User: The target is the proteinase inhibitor I42 chagasin domain-containing protein from Peteryoungia ipomoeae, possibly just one domain of it: MPLEPEGNFLKTVLVTDADDETLITADLGDVLLVELEENPTTGYRWELTEKGDLPLVTSGFTPPADTAPGAGGLRRFSFDADTAVEHRLIFRLQRAWERPDQFIKSFKVIVRVRDN

The starting binder is a nanobody, numbered sequentially along its chain: QVQLVETGGGLVQAGGSLRLSCAASGRTFSTLNIAWFRQAPGTEREFVALILPGGSTTYADSVKGRFVISRDNDKNMAYLQMNSLKSEDTAIYYCGAADSNRRIIIGDSDGYDYWGQGTQVTVSS

Predicted starting complex, target first:
């Protein structure tokens, strides 16, 4: 039973490690799913340091499908694109017991939310 | 279907300032992502600055704090104010634009669909 959308198709916009330093366009009402590779056995964890006005809905960690020693998994962050403006998302890979300026990696993306 | 024309290039002494303009025609300017790139002889085209329709900006590290990108959507114009110019800023400066429907790598010229002819900026010591 297909229904034709009225010119907009609400969707999940997947954002991954490959999107570092990119501009991504989403539509109002979309869900943004950010998935970043992480190996929590090292103590390093992706932390959200800037999100603009995007509401963070959920976050969590998904272990690797296999159980190989040293295998990493995915840290996931879900946002609702509920404001038709431009947002900057910044994440840092850091250890909770170290100073925030001792992060070893950053991930940055600009999300433009359109009101179609 | 977008035409871009850069103006404002020229010869300027080191430490000086110059303002580049990018005039757009053919489509509604207010929906375009507008960027400046530059190319010196013997180099690849290098990202300088990006401005989004809502006014958010991003700069290359090499120009941050010295260059200011801006736009005037009513006039279909974008500008690059270049201050504290250095000899390494000598290049042809290009205005580029991307339709907002694409996922683009900000610093990669392949992410931009429309380009102007370029304007030469020469910084003399």
């Amino acid at each position: 039973m297909p229904l034709e959308p009225e010119g907009n198709f609400l969707k999940t916009v997947l954002v991954t490690d490959a999107d570092d330093e990119t501009l991504i366009t989403a539509d109002l009402g979309d869900v943004l799913l950010v998935e970043l590779e992480e190996n929590p056995t090292t103590g390093y964890r992706w932390e959200l340091t800037e999100k603009g006005d995007l509401p963070l809905v959920t976050s969590g960690f998904t272990p690797p499908a296999d159980t190989a020693p040293g295998a990493g998994g995915l840290r996931r962050f879900s946002f609702d694109a509920d404001t038709a403006v431009e947002h900057r998302l910044i994440f840092r890979l850091q250890r909770a017991w170290e100073r925030p300026d001792q992060f070893i990696k950053s991930f940055k993306v600009i999300v433009r939310v359109r009101d179609n | 279907q977008v035409q871009l024309v850069e103006t404002g290039g020229g010869l300027v002494q080191a430490g000086g300032s110059l303002r580049l303009s990018c005039a757009a025609s053919g489509r509604t300017f207010s929906t375009l992502n507008i960027a400046w790139f530059r190319q010196a002889p013997g180099t690849e085209r290098e990202f300088v600055a990006l401005i989004l329709p809502g006014g958010s900006t991003t700069y290359a590290d090499s120009v941050k704090g010295r260059f200011v990108i801006s736009r005037d959507n009513d006039k279909n114009m974008a500008y690059l104010q270049m201050n504290s110019l250095k000899s390494e800023d000598t290049a042809i400066y290009y205005c580029g634009a991307a339709d907002s429907n694409r996922r683009i790598i900000i610093g990669d010229s392949d992410g931009y669909d429309y380009w102007g002819q370029g304007t030469q900026v020469t910084v003399s010591s």

Where is the site?

Advisor: It covers the target's strand residues V13 to V15, T22 to T25, E86 to R88, K108, I110, R112 and R114, plus the loop from A18 to E21. All structures and outcomes here are computed, with no experimental confirmation. Each candidate is built from and compared with the incumbent, the best design so far.

User: Up, down or flat: how does N33H with S56L affect predicted binding?

Advisor: Up, so both edits carry forward. In CDR2, L56 loses serine's side-chain hydrogen bond to the target's E86 but keeps the backbone one and lies against E86, H87, R88 and I110. In CDR1, H33 still touches the target's L23 but gives up a hydrogen bond to R112. Leucine's broader contact may outweigh the lost bonds, though neither edit is isolated.

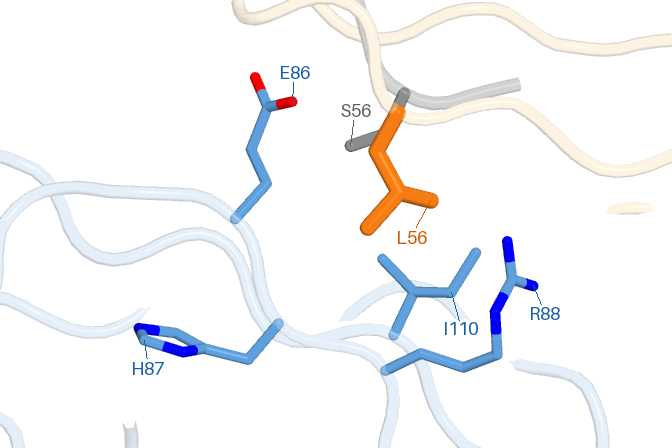
S56L beside the target's E86, H87, R88 and I110, with the old side chain gray, the new one orange and target residues blue. Throughout, dashed lines are the polar contacts of just the one model drawn; a bond that most other predictions lack is treated as absent in the text.

User: Imagine the incumbent with S100A and N101D. How would its affinity compare?

Advisor: It is predicted to be higher, and both edits stay. In CDR3, A100 rests against the target's R112, while D101 replaces a hydrogen bond to R114 with salt bridges to R112 and R114. A negative charge plausibly suits these arginines.

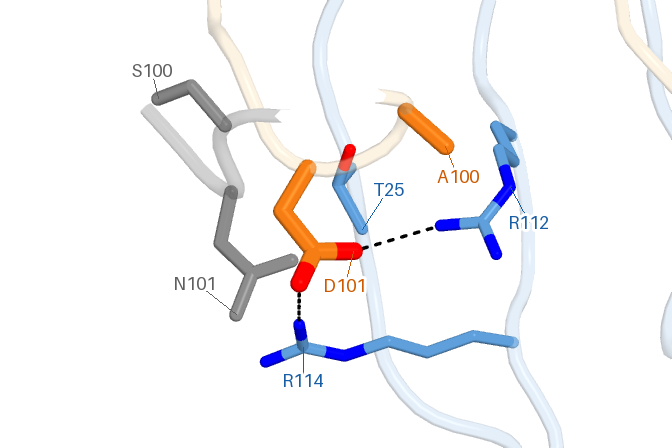
N101D and S100A near the target's T25, R112 and R114.

User: What do R103G and I104P do to affinity?

Advisor: They lower it sharply in the prediction, leaving no reliable placement. The incumbent's R103 forms a salt bridge with the target's D19, and I104 pairs backbones with L23. Glycine has no side chain and proline no amide hydrogen, so either could be responsible.

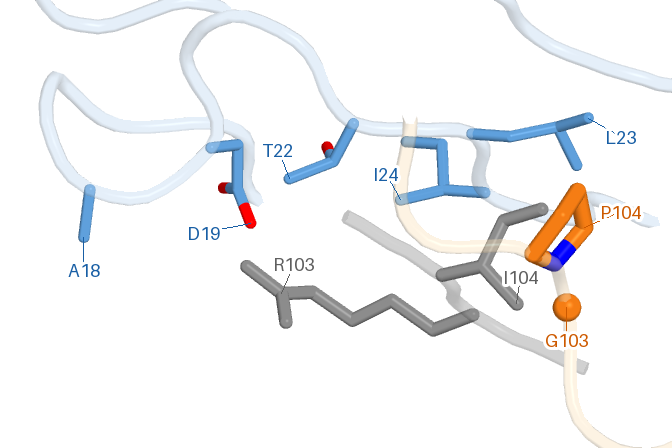
R103G and I104P laid onto the earlier pose, with the target's A18, D19 and T22 to I24.

User: Should L52N with R102W count as a gain of binding?

Advisor: No, a large loss is predicted, and the complex is uncertain. CDR2's L52 lies against the target's L23 and E86, while CDR3's R102 only grazes L23 and T25. Asparagine may be too polar, or tryptophan too bulky.

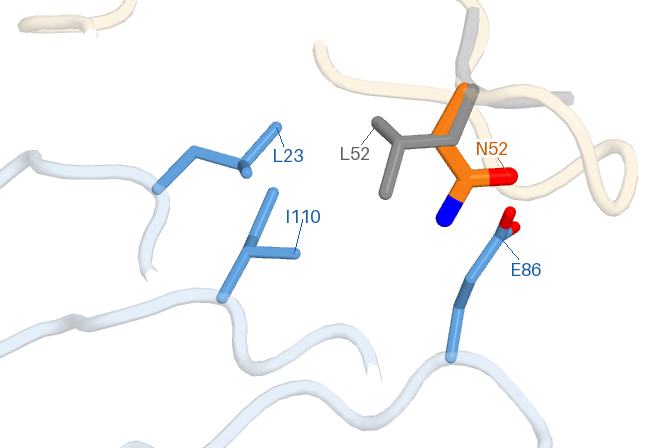
L52N laid onto the earlier pose, with the target's L23, E86 and I110.

User: After L52Q and I106L, does the binder attach better?

Advisor: No, it is expected to attach far less well, with no dependable pose. The binder's L52 and CDR3's I106 both touch the target's L23 in the incumbent, so the pair may disturb a shared hydrophobic patch.

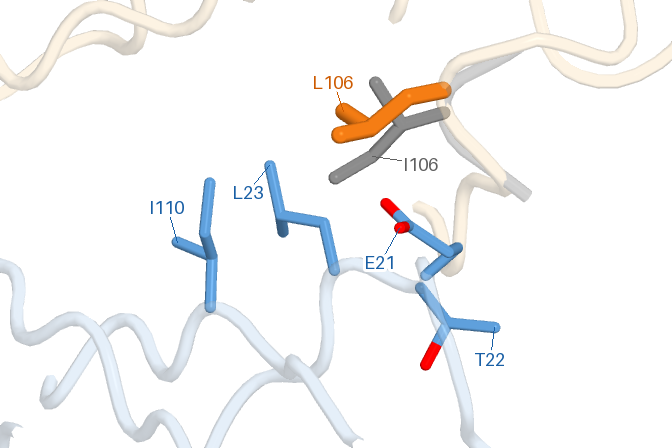
I106L laid onto the earlier pose, with the target's E21 to L23 and I110.

User: How does D101Y with R102K compare with the incumbent?

Advisor: Its predicted affinity falls far short. Y101 leans on the target's R112 and R114 and gains a backbone hydrogen bond to T25, but the salt bridges vanish. K102 remains peripheral, so the lost negative charge is the likelier cause.

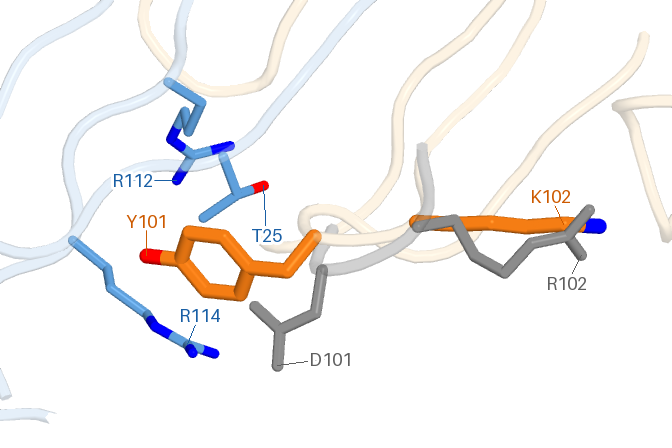
D101Y and R102K near the target's T25, R112 and R114.

User: Up, down or flat for R102K, I104Q and I106L together?

Advisor: Down, by prediction. Backbone pairing survives, but Q104 loses isoleucine's side-chain contact with the target's L23, and L106 loses that with E21. K102 changes little. A looser fit along this stretch may explain the drop.

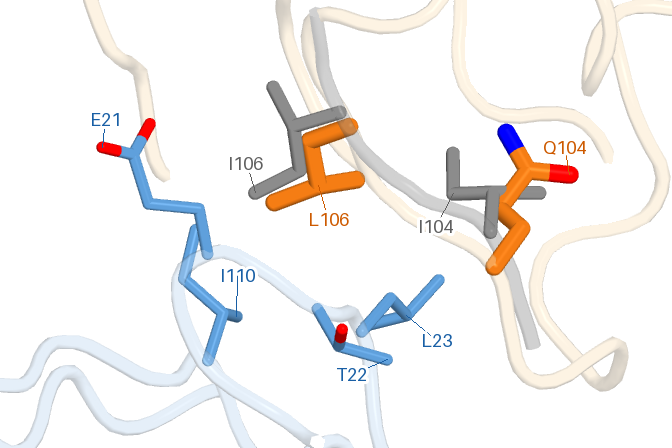
I106L and I104Q beside the target's E21 to L23 and I110.

User: Suppose the incumbent carries L52F and I106K. What is its affinity like?

Advisor: Much lower, as modelled, with no trustworthy arrangement. Phenylalanine may crowd the space leucine fills, and lysine brings charge to where isoleucine meets the target's L23 and I110. Their effects cannot be separated.

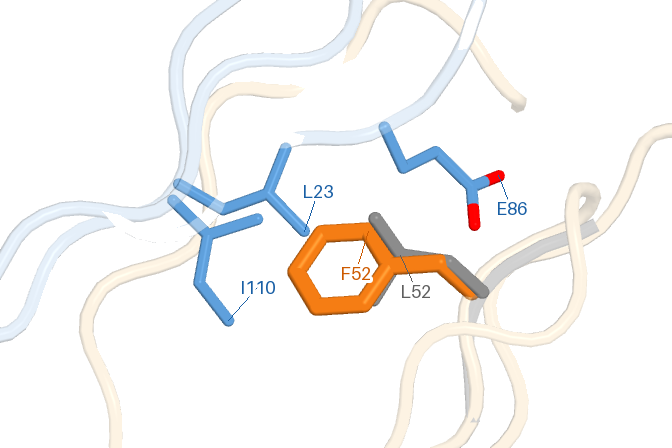
L52F laid onto the earlier pose, with the target's L23, E86 and I110.

User: What does I105K do to affinity?

Advisor: It raises predicted affinity and joins the incumbent. CDR3's I105 only brushes the target's E21 and T22, whereas K105 hydrogen-bonds to the backbone of A18 and D20. A long, positive side chain seems well suited to this acidic loop.

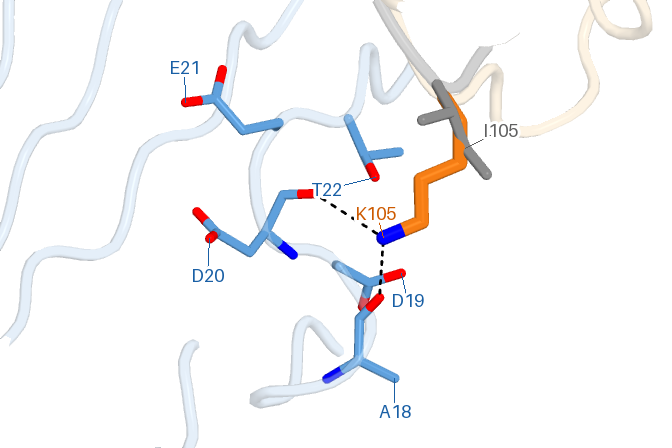
I105K beside the target's A18 to T22.

User: Is R103Y a gain-of-binding edit?

Advisor: No, it is computed to lose binding. R103 hydrogen-bonds to the backbone of the target's L14 and forms a salt bridge with D19. With tyrosine, the binder docks differently, and Y103 meets the target's T58, S59, G60 and R76. This suggests that arginine helps anchor the original orientation.

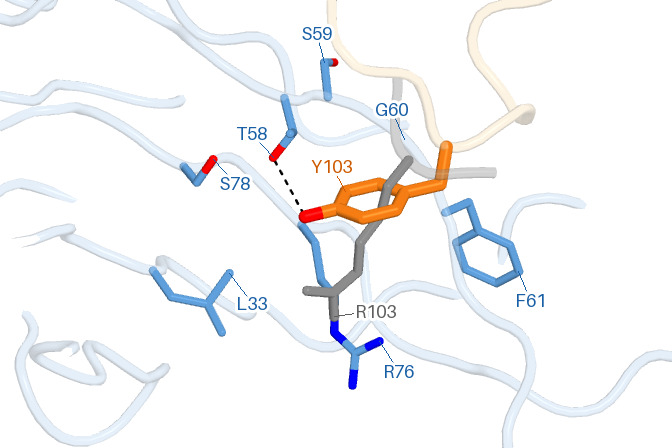
R103Y with the old binder laid onto the new pose, near the target's T58 to F61 and R76.

User: Does the binder attach better with T57S and R103Y together?

Advisor: No, less well in the prediction. The binder again shifts, with Y103 at the same alternative patch. In CDR2, position 57 loses its backbone hydrogen bond to the target's R88 and merely skims K51. R103Y causes such a shift alone, so serine's role is unclear.

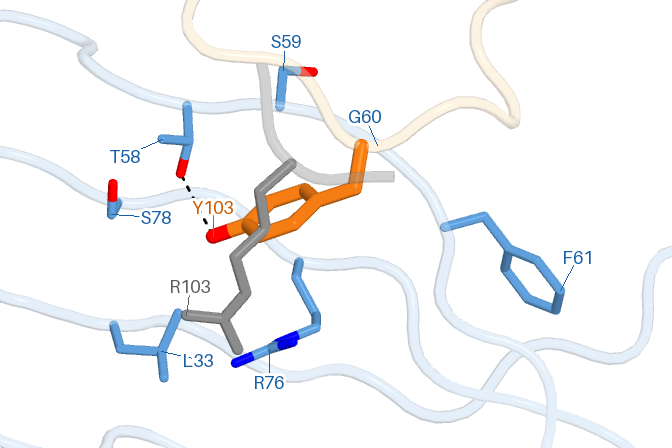
R103Y in this candidate, with the old binder laid onto the new pose, near the target's T58 to F61 and R76.

User: How does T57D compare with the incumbent?

Advisor: It matches it closely in predicted affinity and is not adopted. D57 keeps the backbone hydrogen bond to the target's R88 without gaining a salt bridge, which may be why the charge adds little. The binder's L52 and I106 lose contact with the target's L23, at no evident net cost.

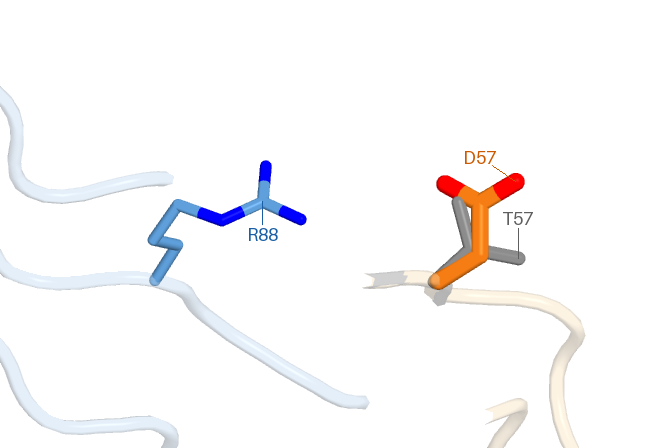
T57D beside the target's R88.

User: Up, down or flat with L32Y, R102A and G107K?

Advisor: Up, as computed, and all three carry forward. CDR3's K107 forms a salt bridge with the target's E21, where glycine has no lasting contact. Position 32 in CDR1 stays off the target, and A102 remains marginal. The new charge pair is the most visible explanation, though the binder's D101 also gains contacts with T25 and R114.

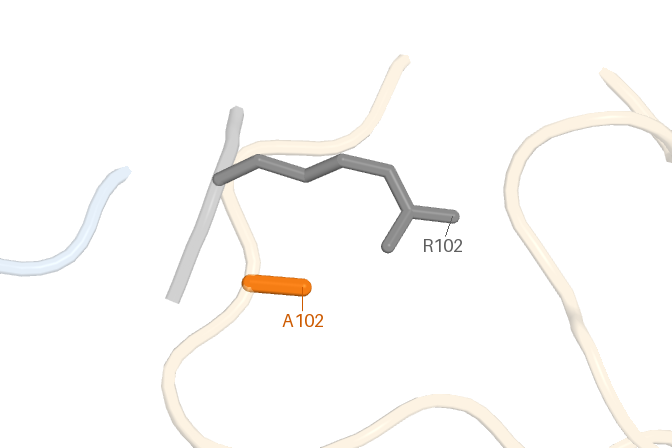
R102A, with no target residue close enough to be drawn.

User: Picture a version differing only by G54S. How would its affinity compare?

Advisor: It is predicted to be lower. Serine hydrogen-bonds to the target's E86, but the backbone bonds to E86 from the binder's positions 54, 55 and 56 disappear. Glycine probably lets this CDR2 turn curl around the carboxylate.

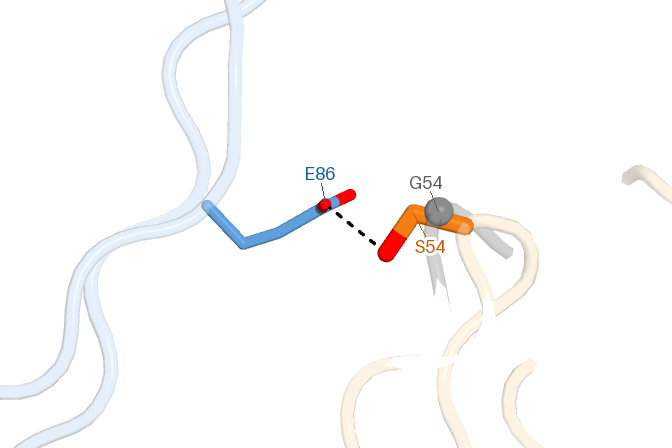
G54S beside the target's E86.

User: What does I106P do to affinity?

Advisor: It lowers it, by prediction. Proline still touches the target's T22 and L23, but loses the backbone pairing with E21 and the contact with I110. Its missing amide hydrogen and shorter reach are plausible causes.

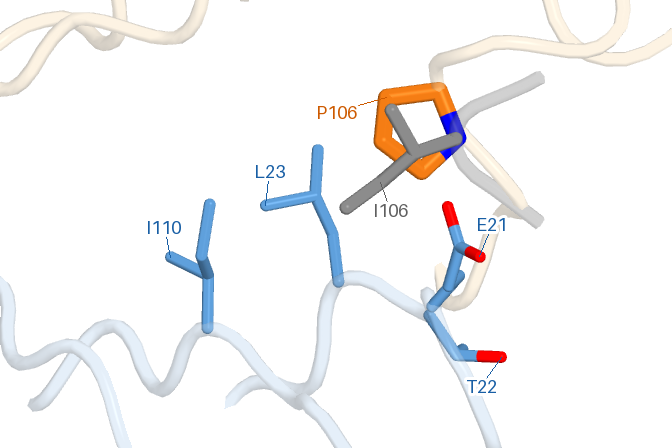
I106P beside the target's E21 to L23 and I110.

User: Does H33Y with R103V count as a gain of binding?

Advisor: No, the predicted loss is large. Y33 adds contact with the target's R112, but V103 retains only I24, giving up the D19 salt bridge and L14 hydrogen bond. This fits the other replacements of the binder's R103, although Y33 may contribute.

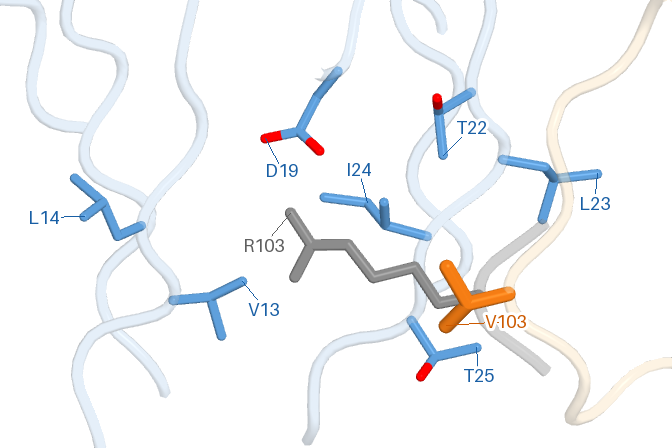
R103V near the target's L14, D19 and I24.

User: After L50A and K107M, does the binder attach better?

Advisor: No, it is modelled to attach far less well. M107 still lies against the target's E21 but cannot form the salt bridge. In CDR2, A50 loses leucine's faint contact with the target's L23. The lost charge may matter, and so may L50's support of neighbouring binder residues.

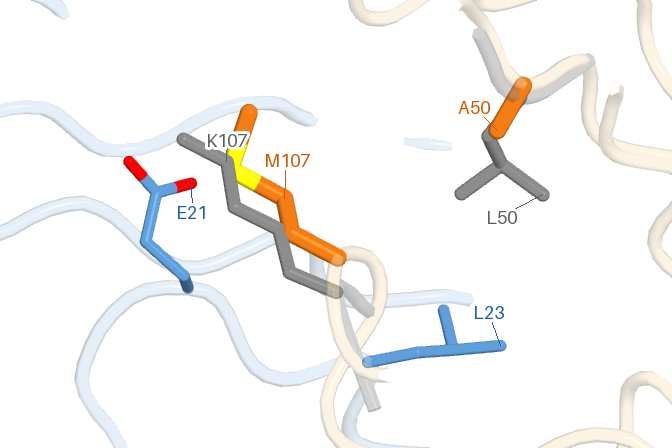
K107M and L50A near the target's E21 and L23.

User: Which design is best overall?

Advisor: The one carrying L32Y, N33H, S56L, S100A, N101D, R102A, I105K and G107K. It has a confidently modelled interface and is predicted to bind far better than the start.

Its sequence is: QVQLVETGGGLVQAGGSLRLSCAASGRTFSTYHIAWFRQAPGTEREFVALILPGGLTTYADSVKGRFVISRDNDKNMAYLQMNSLKSEDTAIYYCGAADADARIKIKDSDGYDYWGQGTQVTVSS

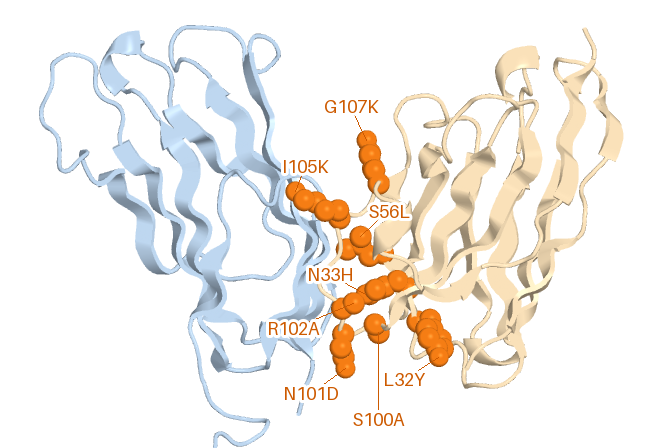
The final complex, with the target pale blue, the binder pale orange and side chains that differ from the start as orange spheres.

User: What does this target want from a binder?

Advisor: The predictions favor a CDR3 that pairs its backbone with the target's E21 and L23 through positions 104 and 106, with isoleucine at both. Around that, they favor matched charges: binder D101 for the target's R112 and R114, and binder R103, K105 and K107 for the acidic A18 to E21 loop.

In CDR2, they favor glycine at 54, so the backbone can hold the target's E86, and leucines at 52 and 56 against the surface around L23, E86 and I110. Position 57 works through its backbone and accepts threonine or aspartate.

They disfavor replacing the binder's R103, adding a side chain at 54 and putting proline at 106. Removing the charge at 101 or 107, or replacing L52, also looks costly, though those edits only appear alongside others.